# Nanobody swaps against an aminoglycoside phosphotransferase domain-containing protein

The nanobody covered a helical stretch near the C-terminal end of the target, an aminoglycoside phosphotransferase domain-containing protein. On either side lay an acidic loop from early in the chain and the target's tail. All structures and outcomes here are a model's predictions, and none came from an experiment.

Target sequence: MERWLRLAGDAIDPADAAYLRERRDGFAAAAAALTPQLPPGPIHGDALPRNVHVGPGGPVLVDLETFSADLREHDLVVMALSRDRYGLPAEAYDAFTTTYGWDVREWTGAAVLRGARETASCAWVAQHAPSNPKALTEFERRVASLRDGDETVRWYPF

Starting nanobody: QWQLVESGGGLVQAGGSLRLSCTASGRIFSINVMGWYRQTAGNEREWVAFISRRGIAQYADSVKGRFTISRDNAKNTVYLQMNSLKPEDTAVYYCARYDASDELEEVAEYWGQGTPVTVSS

Structure prediction before any mutation:
Amino acid sequence: MERWLRLAGDAIDPADAAYLRERRDGFAAAAAALTPQLPPGPIHGDALPRNVHVGPGGPVLVDLETFSADLREHDLVVMALSRDRYGLPAEAYDAFTTTYGWDVREWTGAAVLRGARETASCAWVAQHAPSNPKALTEFERRVASLRDGDETVRWYPF
Amino acid sequence: QWQLVESGGGLVQAGGSLRLSCTASGRIFSINVMGWYRQTAGNEREWVAFISRRGIAQYADSVKGRFTISRDNAKNTVYLQMNSLKPEDTAVYYCARYDASDELEEVAEYWGQGTPVTVSS
């Protein structure tokens, strides 16, 4: 996300850029303390197959940044975030969790991965803010929702 | 329904100055970006300047250093101070507002009616 904030440059409020960096650092520190819980059972083959690290309590818990990037819980948190932020209907989410056999939101680490994803998503929009007033408007709206702790504010794609 | 009203246009000699104003009327302002575009006959509108809700400004290269955008959120007004005007600045200047649309769940774009500016040599 640092590249995206640099591309945003002077188009965004430096206080918002600083806020996103503080969130990134806080969630990175919290992620270092997470215990992965990949549930048993199949995941839809196109989304999961051979890219998953296999081995509960496996040999490589030392690099949590790389391990966090490989966590299947991250993919599940993306689906949960789509329900809360991007308008995925609750019925579609419930069907997914029923088929999968686990709702990642029951895991205490989900909030950490969600927060990291939300922070990165703001930075991704910020990179488009130069000469793009729609992106700048959506960026400021997303950051305001994070500052207010309002998980009910839907985020618009773009 | 939003209504944007531009004012301050007119005829000025090259090297002169004008200050454009745009007042947004509506029930409630949300988080928004405002800006100015300009258009000459037969051409597409071109970007001039944007300002964020917190006053962070961006400028097109053709006006940087000569134009200044500012806003007064209490009056729902955005300003364009135009200095060192050139004949190529002759255009109709349009105020734009970018705001969330509850109906479309997107950032919507709203335009004013325009204020003509003529810079004579």

Numbering is sequential along each chain and follows no antibody scheme. At the start, binder V33, F50 and Y98 surrounded target P133, while binder R54 formed salt bridges with target D13 and D16. Each mutant carried swaps in the binder and was compared with the template, the best design up to that point.

## 1. Y98V and E105V

Swapping Y98V and E105V in CDR3 was predicted to impair binding severely. Y98 had rested against target P133, K134 and T137, whereas E105 only grazed target Y156. The mutant could not be placed reliably, so its contacts were unknown. Losing the broad aromatic ring seemed the likelier cause.

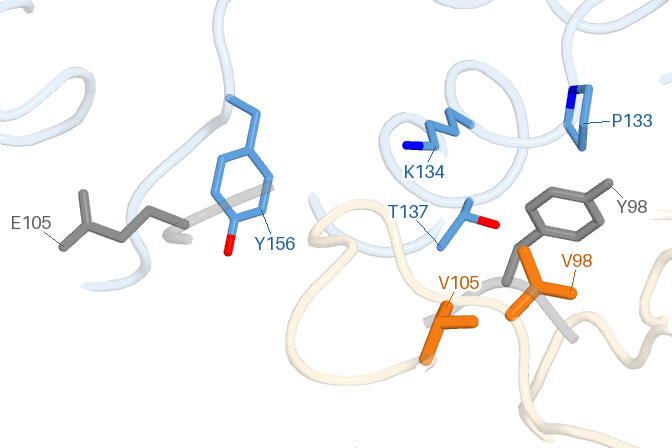
Y98V and E105V beside target P133, K134, T137 and Y156, with old side chains gray, new ones orange and target residues blue. Here and below, any dashes link polar atoms that lie close in one sampled model; the text follows the consensus of the predictions, so the two can differ.

## 2. F50W and Q58H

With F50W and Q58H in CDR2, predicted affinity stayed about level. Tryptophan kept the contacts with target S131 and P133 and added P130 and N132. Histidine gave up glutamine's packing and its hydrogen bonds to the backbone of target A129 and S131. Gains and losses may have cancelled, and the template was kept.

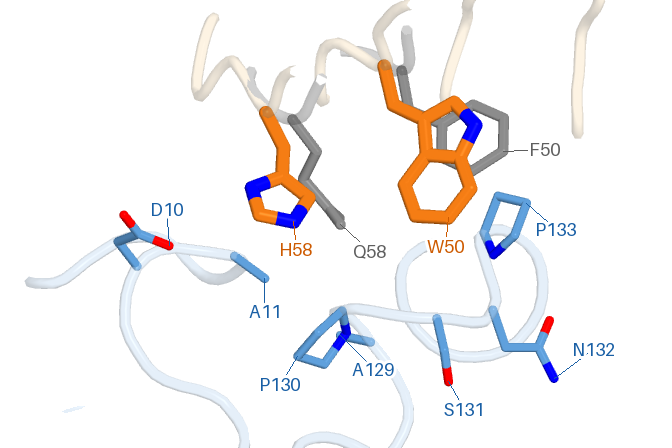
F50W and Q58H near target D10, A11 and A129 through P133.

## 3. I31V and S52Q

The mutant combining I31V in CDR1 with S52Q in CDR2 was predicted to bind far worse. I31 had made no consistent contact, and S52 had only brushed target L136 and E140. No dependable complex emerged, and those sparse contacts did not explain the loss.

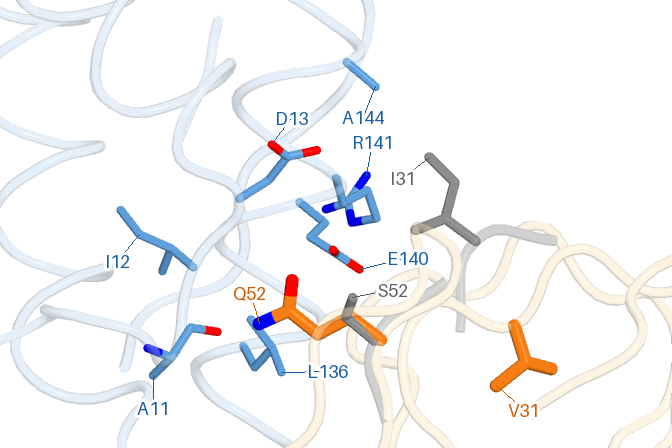
I31V and S52Q overlaid on the template's pose, near target D13, L136, E140 and R141.

## 4. I56L and E106Y

Predicted affinity fell sharply with I56L in CDR2 and E106Y in CDR3. I56 had leaned on target D13, and E106 had scarcely reached target Y156. The mutant's position was uncertain. Altered branching at 56 or a bulky ring at 106 could each have disturbed the fit.

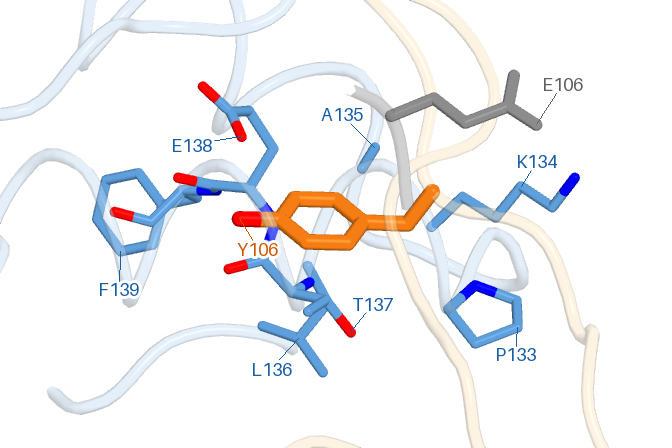
E106Y overlaid on the template's pose, with target P133 through F139.

## 5. I31H and Y98V

Together, I31H in CDR1 and Y98V in CDR3 were predicted to be very harmful. I31 had no stable contact to lose, but valine again removed the ring covering target P133, K134 and T137, and no reliable pose resulted. Two such losses sharing Y98V suggested that the ring mattered, although neither isolated it.

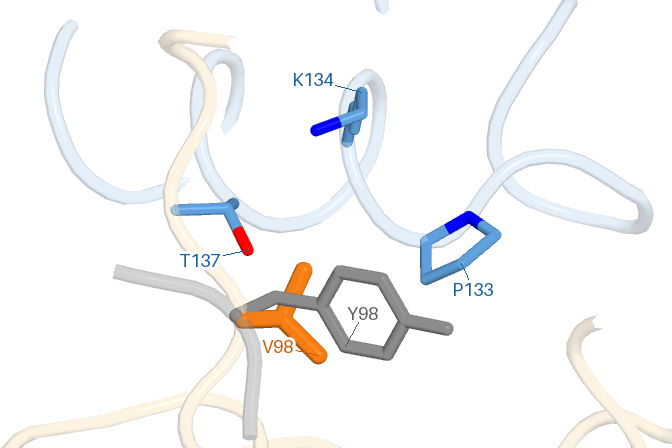
Y98V beside target P133, K134 and T137.

## 6. S52N and Q58R

The CDR2 swaps S52N and Q58R were predicted to improve binding. Asparagine hydrogen-bonded to target E140, which serine had hardly reached. Arginine still lay against target A11 and P130, and traded glutamine's backbone hydrogen bonds for a salt bridge with target D10. Elsewhere, binder S101 and E105's neighbor L104 gained backbone hydrogen bonds to target R141.

Both new side chains offered donors to acidic groups, so either could have helped. This mutant became the template.

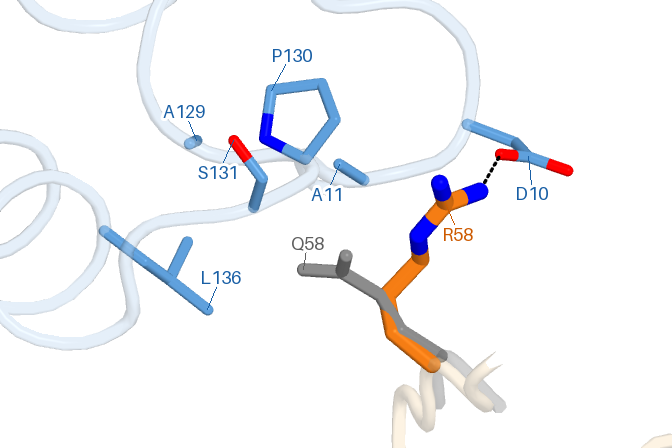
Q58R near target D10, A11, A129, P130 and S131.

## 7. Y98W and L104E

Predicted affinity rose with Y98W and L104E in CDR3. Tryptophan met the same target residues as tyrosine, P133, K134 and T137, perhaps covering them more fully. Position 104 kept its hydrogen bond to target R141, made through the backbone. Binder V33 and F50 also regained contacts with target P133 and S131, respectively. The swaps' contributions could not be separated, and both were carried forward.

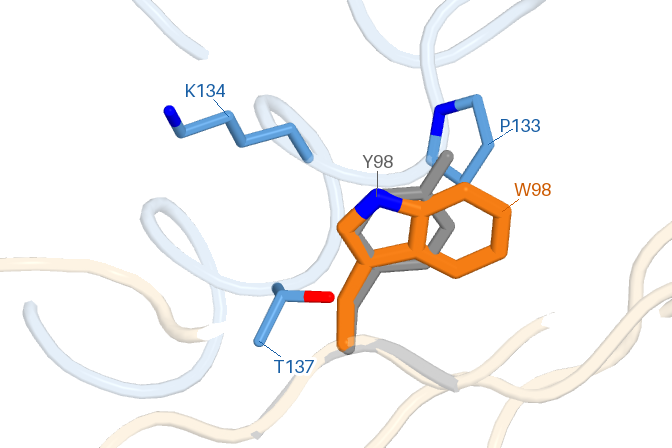
Y98W beside target P133, K134 and T137.

## 8. N52S and R58Q

Restoring the original CDR2 through N52S and R58Q was predicted to impair binding. Serine preserved the hydrogen bond to target E140, though not asparagine's packing there. Glutamine lost the salt bridge to target D10 and a hydrogen bond to the backbone of target P130. This supported keeping N52 and R58 as a pair.

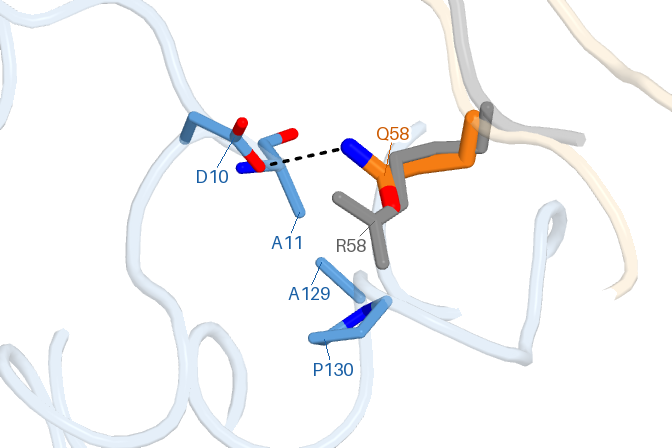
R58Q near target D10, A11, A129 and P130.

## 9. W98F and V107I

W98F and V107I in CDR3 were predicted to be harmless, with no clear gain. Phenylalanine still covered target P133, K134 and T137, and isoleucine, like valine, met target K134, T137 and E138. Position 98 appeared to accept several aromatic rings. The template stayed unchanged.

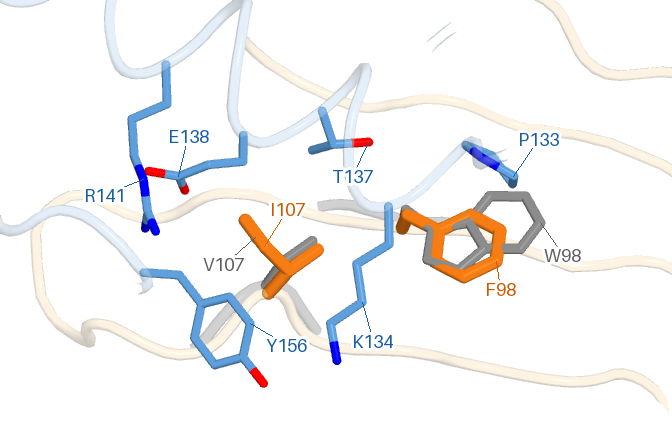
W98F and V107I near target P133, K134, T137, E138 and Y156.

## 10. V33P and F50L

V33P in CDR1 with F50L in CDR2 was predicted to bind far worse. V33 had touched target P133, L136 and T137, and F50 had lain across target S131, N132, P133 and L136. The mutant had no trustworthy pose. Proline may have distorted the backbone, or leucine may have been a poor substitute for a flat ring.

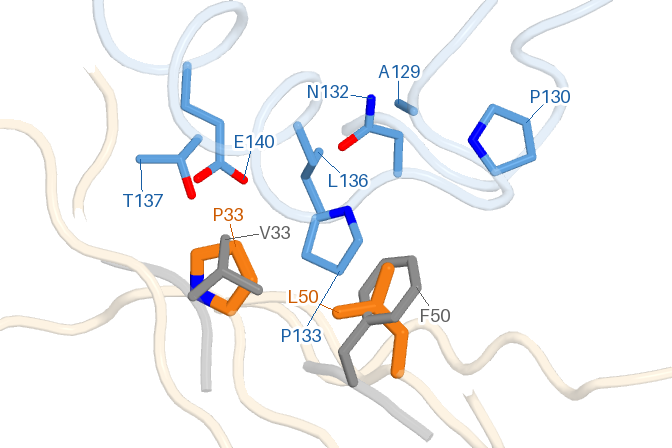
V33P and F50L near target N132, P133, L136 and T137.

## 11. F50M and N52P

A large fall in predicted affinity followed F50M and N52P in CDR2. Of phenylalanine's contacts, methionine kept only target P133. Proline, which has no donor, lost the hydrogen bond to target E140. Binder R58 also lost its salt bridge to target D10, suggesting a wider shift of CDR2.

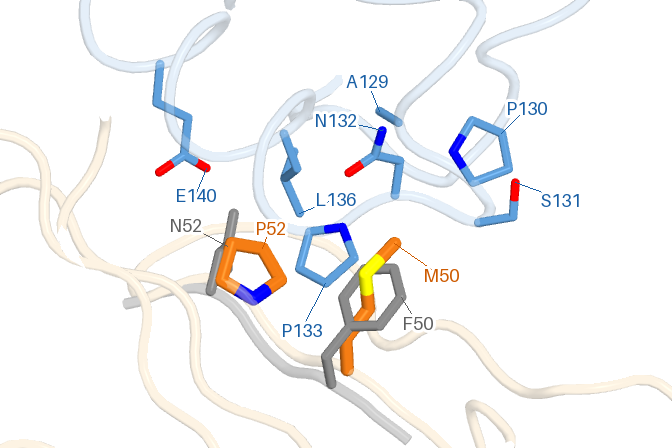
F50M and N52P near target S131, P133, L136 and E140.

## 12. I31W and R54N

I31W in CDR1 and R54N in CDR2 were predicted to impair binding greatly. Tryptophan kept isoleucine's contacts with target E140 and R141 and added A144. Asparagine lost the salt bridge to target D13. The missing charge or the added bulk could have been responsible, and the contacts did not settle which.

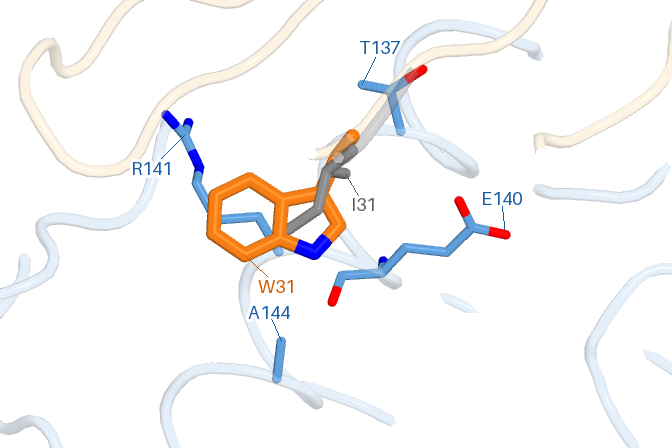
I31W beside target T137, E140, R141 and A144.

## 13. F50H and V107I

Pairing F50H in CDR2 with V107I in CDR3 was predicted to be helpful. Histidine stayed against target S131 and P133 but let go of N132 and L136. Isoleucine retained valine's contacts and also reached target Y156.

A smaller, polar ring may suit the loop around target S131. However, V107I had previously been tried only alongside W98F, so neither swap could take sole credit. Both entered the template.

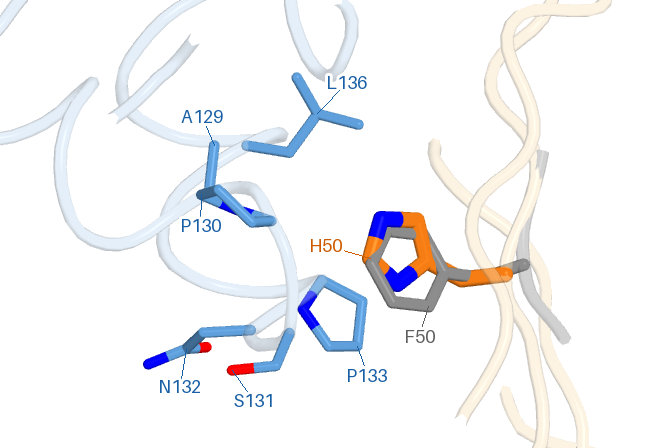
F50H near target A129 through P133 and L136.

## 14. R54G and R58V

Predicted binding was essentially unchanged by R54G and R58V in CDR2. The salt bridges to target D13 and D10 both disappeared, although valine still touched target A11 and P130. Binder H50 gained a hydrogen bond to the backbone of target A129, which may have compensated.

Neither arginine appeared indispensable here, casting doubt on charge loss as the whole explanation for mutant 12. The template was retained.

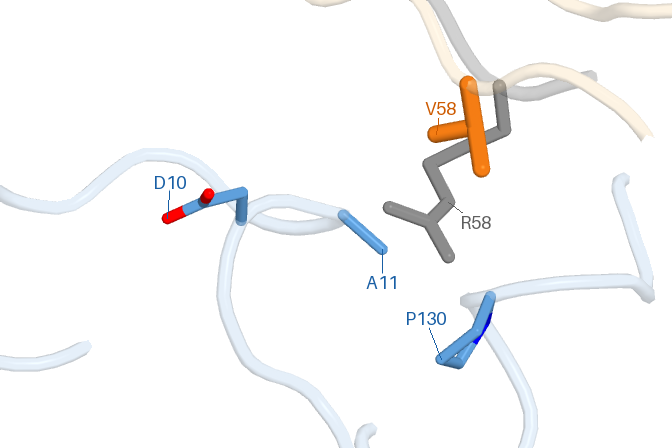
R58V beside target D10, A11 and P130.

## 15. R58K and A100R

With R58K in CDR2 and A100R in CDR3, predicted affinity fell steeply. R58 had paired with target D10, and A100 had sat against target R141. No reliable arrangement was found for the mutant. Since lysine preserved the charge at 58, the likelier cause was a long, positive side chain crowding target R141.

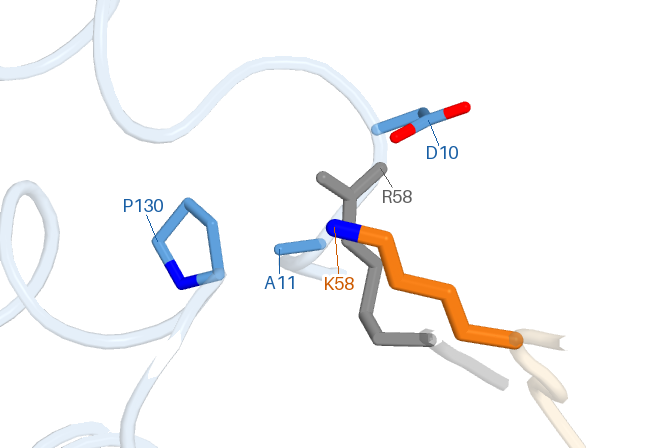
R58K beside target D10, A11 and P130.

## The resulting design

Mutant 13 was the best overall and was predicted to bind far better than the start, with a confidently modelled interface. It carried F50H, S52N, Q58R, Y98W, L104E and V107I.

Final nanobody: QWQLVESGGGLVQAGGSLRLSCTASGRIFSINVMGWYRQTAGNEREWVAHINRRGIARYADSVKGRFTISRDNAKNTVYLQMNSLKPEDTAVYYCARWDASDEEEEIAEYWGQGTPVTVSS

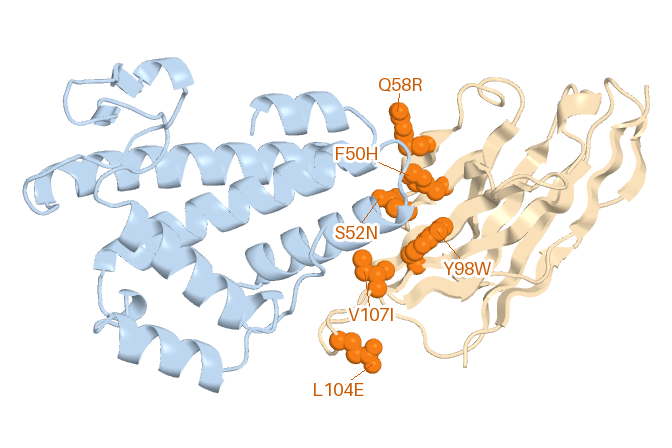
The whole final complex, with the target pale blue, the binder pale orange and side chains that differ from the start as orange spheres.

## What this target wants

The predictions favored close packing over target P133, K134 and T137, supplied by an aromatic residue at binder 98 and branched hydrophobic residues at 33 and 107. They also favored a ring at binder 50, histidine in the best design, and a compact hydrogen-bond donor such as asparagine at 52, facing target E140.

Binder arginines at 54 and 58 complemented target D13 and D10, though they could be replaced together at little predicted cost. Target R141 was best met by CDR3 backbone hydrogen bonds and a small residue at binder 100.

Because swaps came in pairs, the warnings are inferences. In the binder, the predictions argued against valine at 98, proline at 33 or 52, aliphatic replacements at 50, and a bulky positive side chain at 100.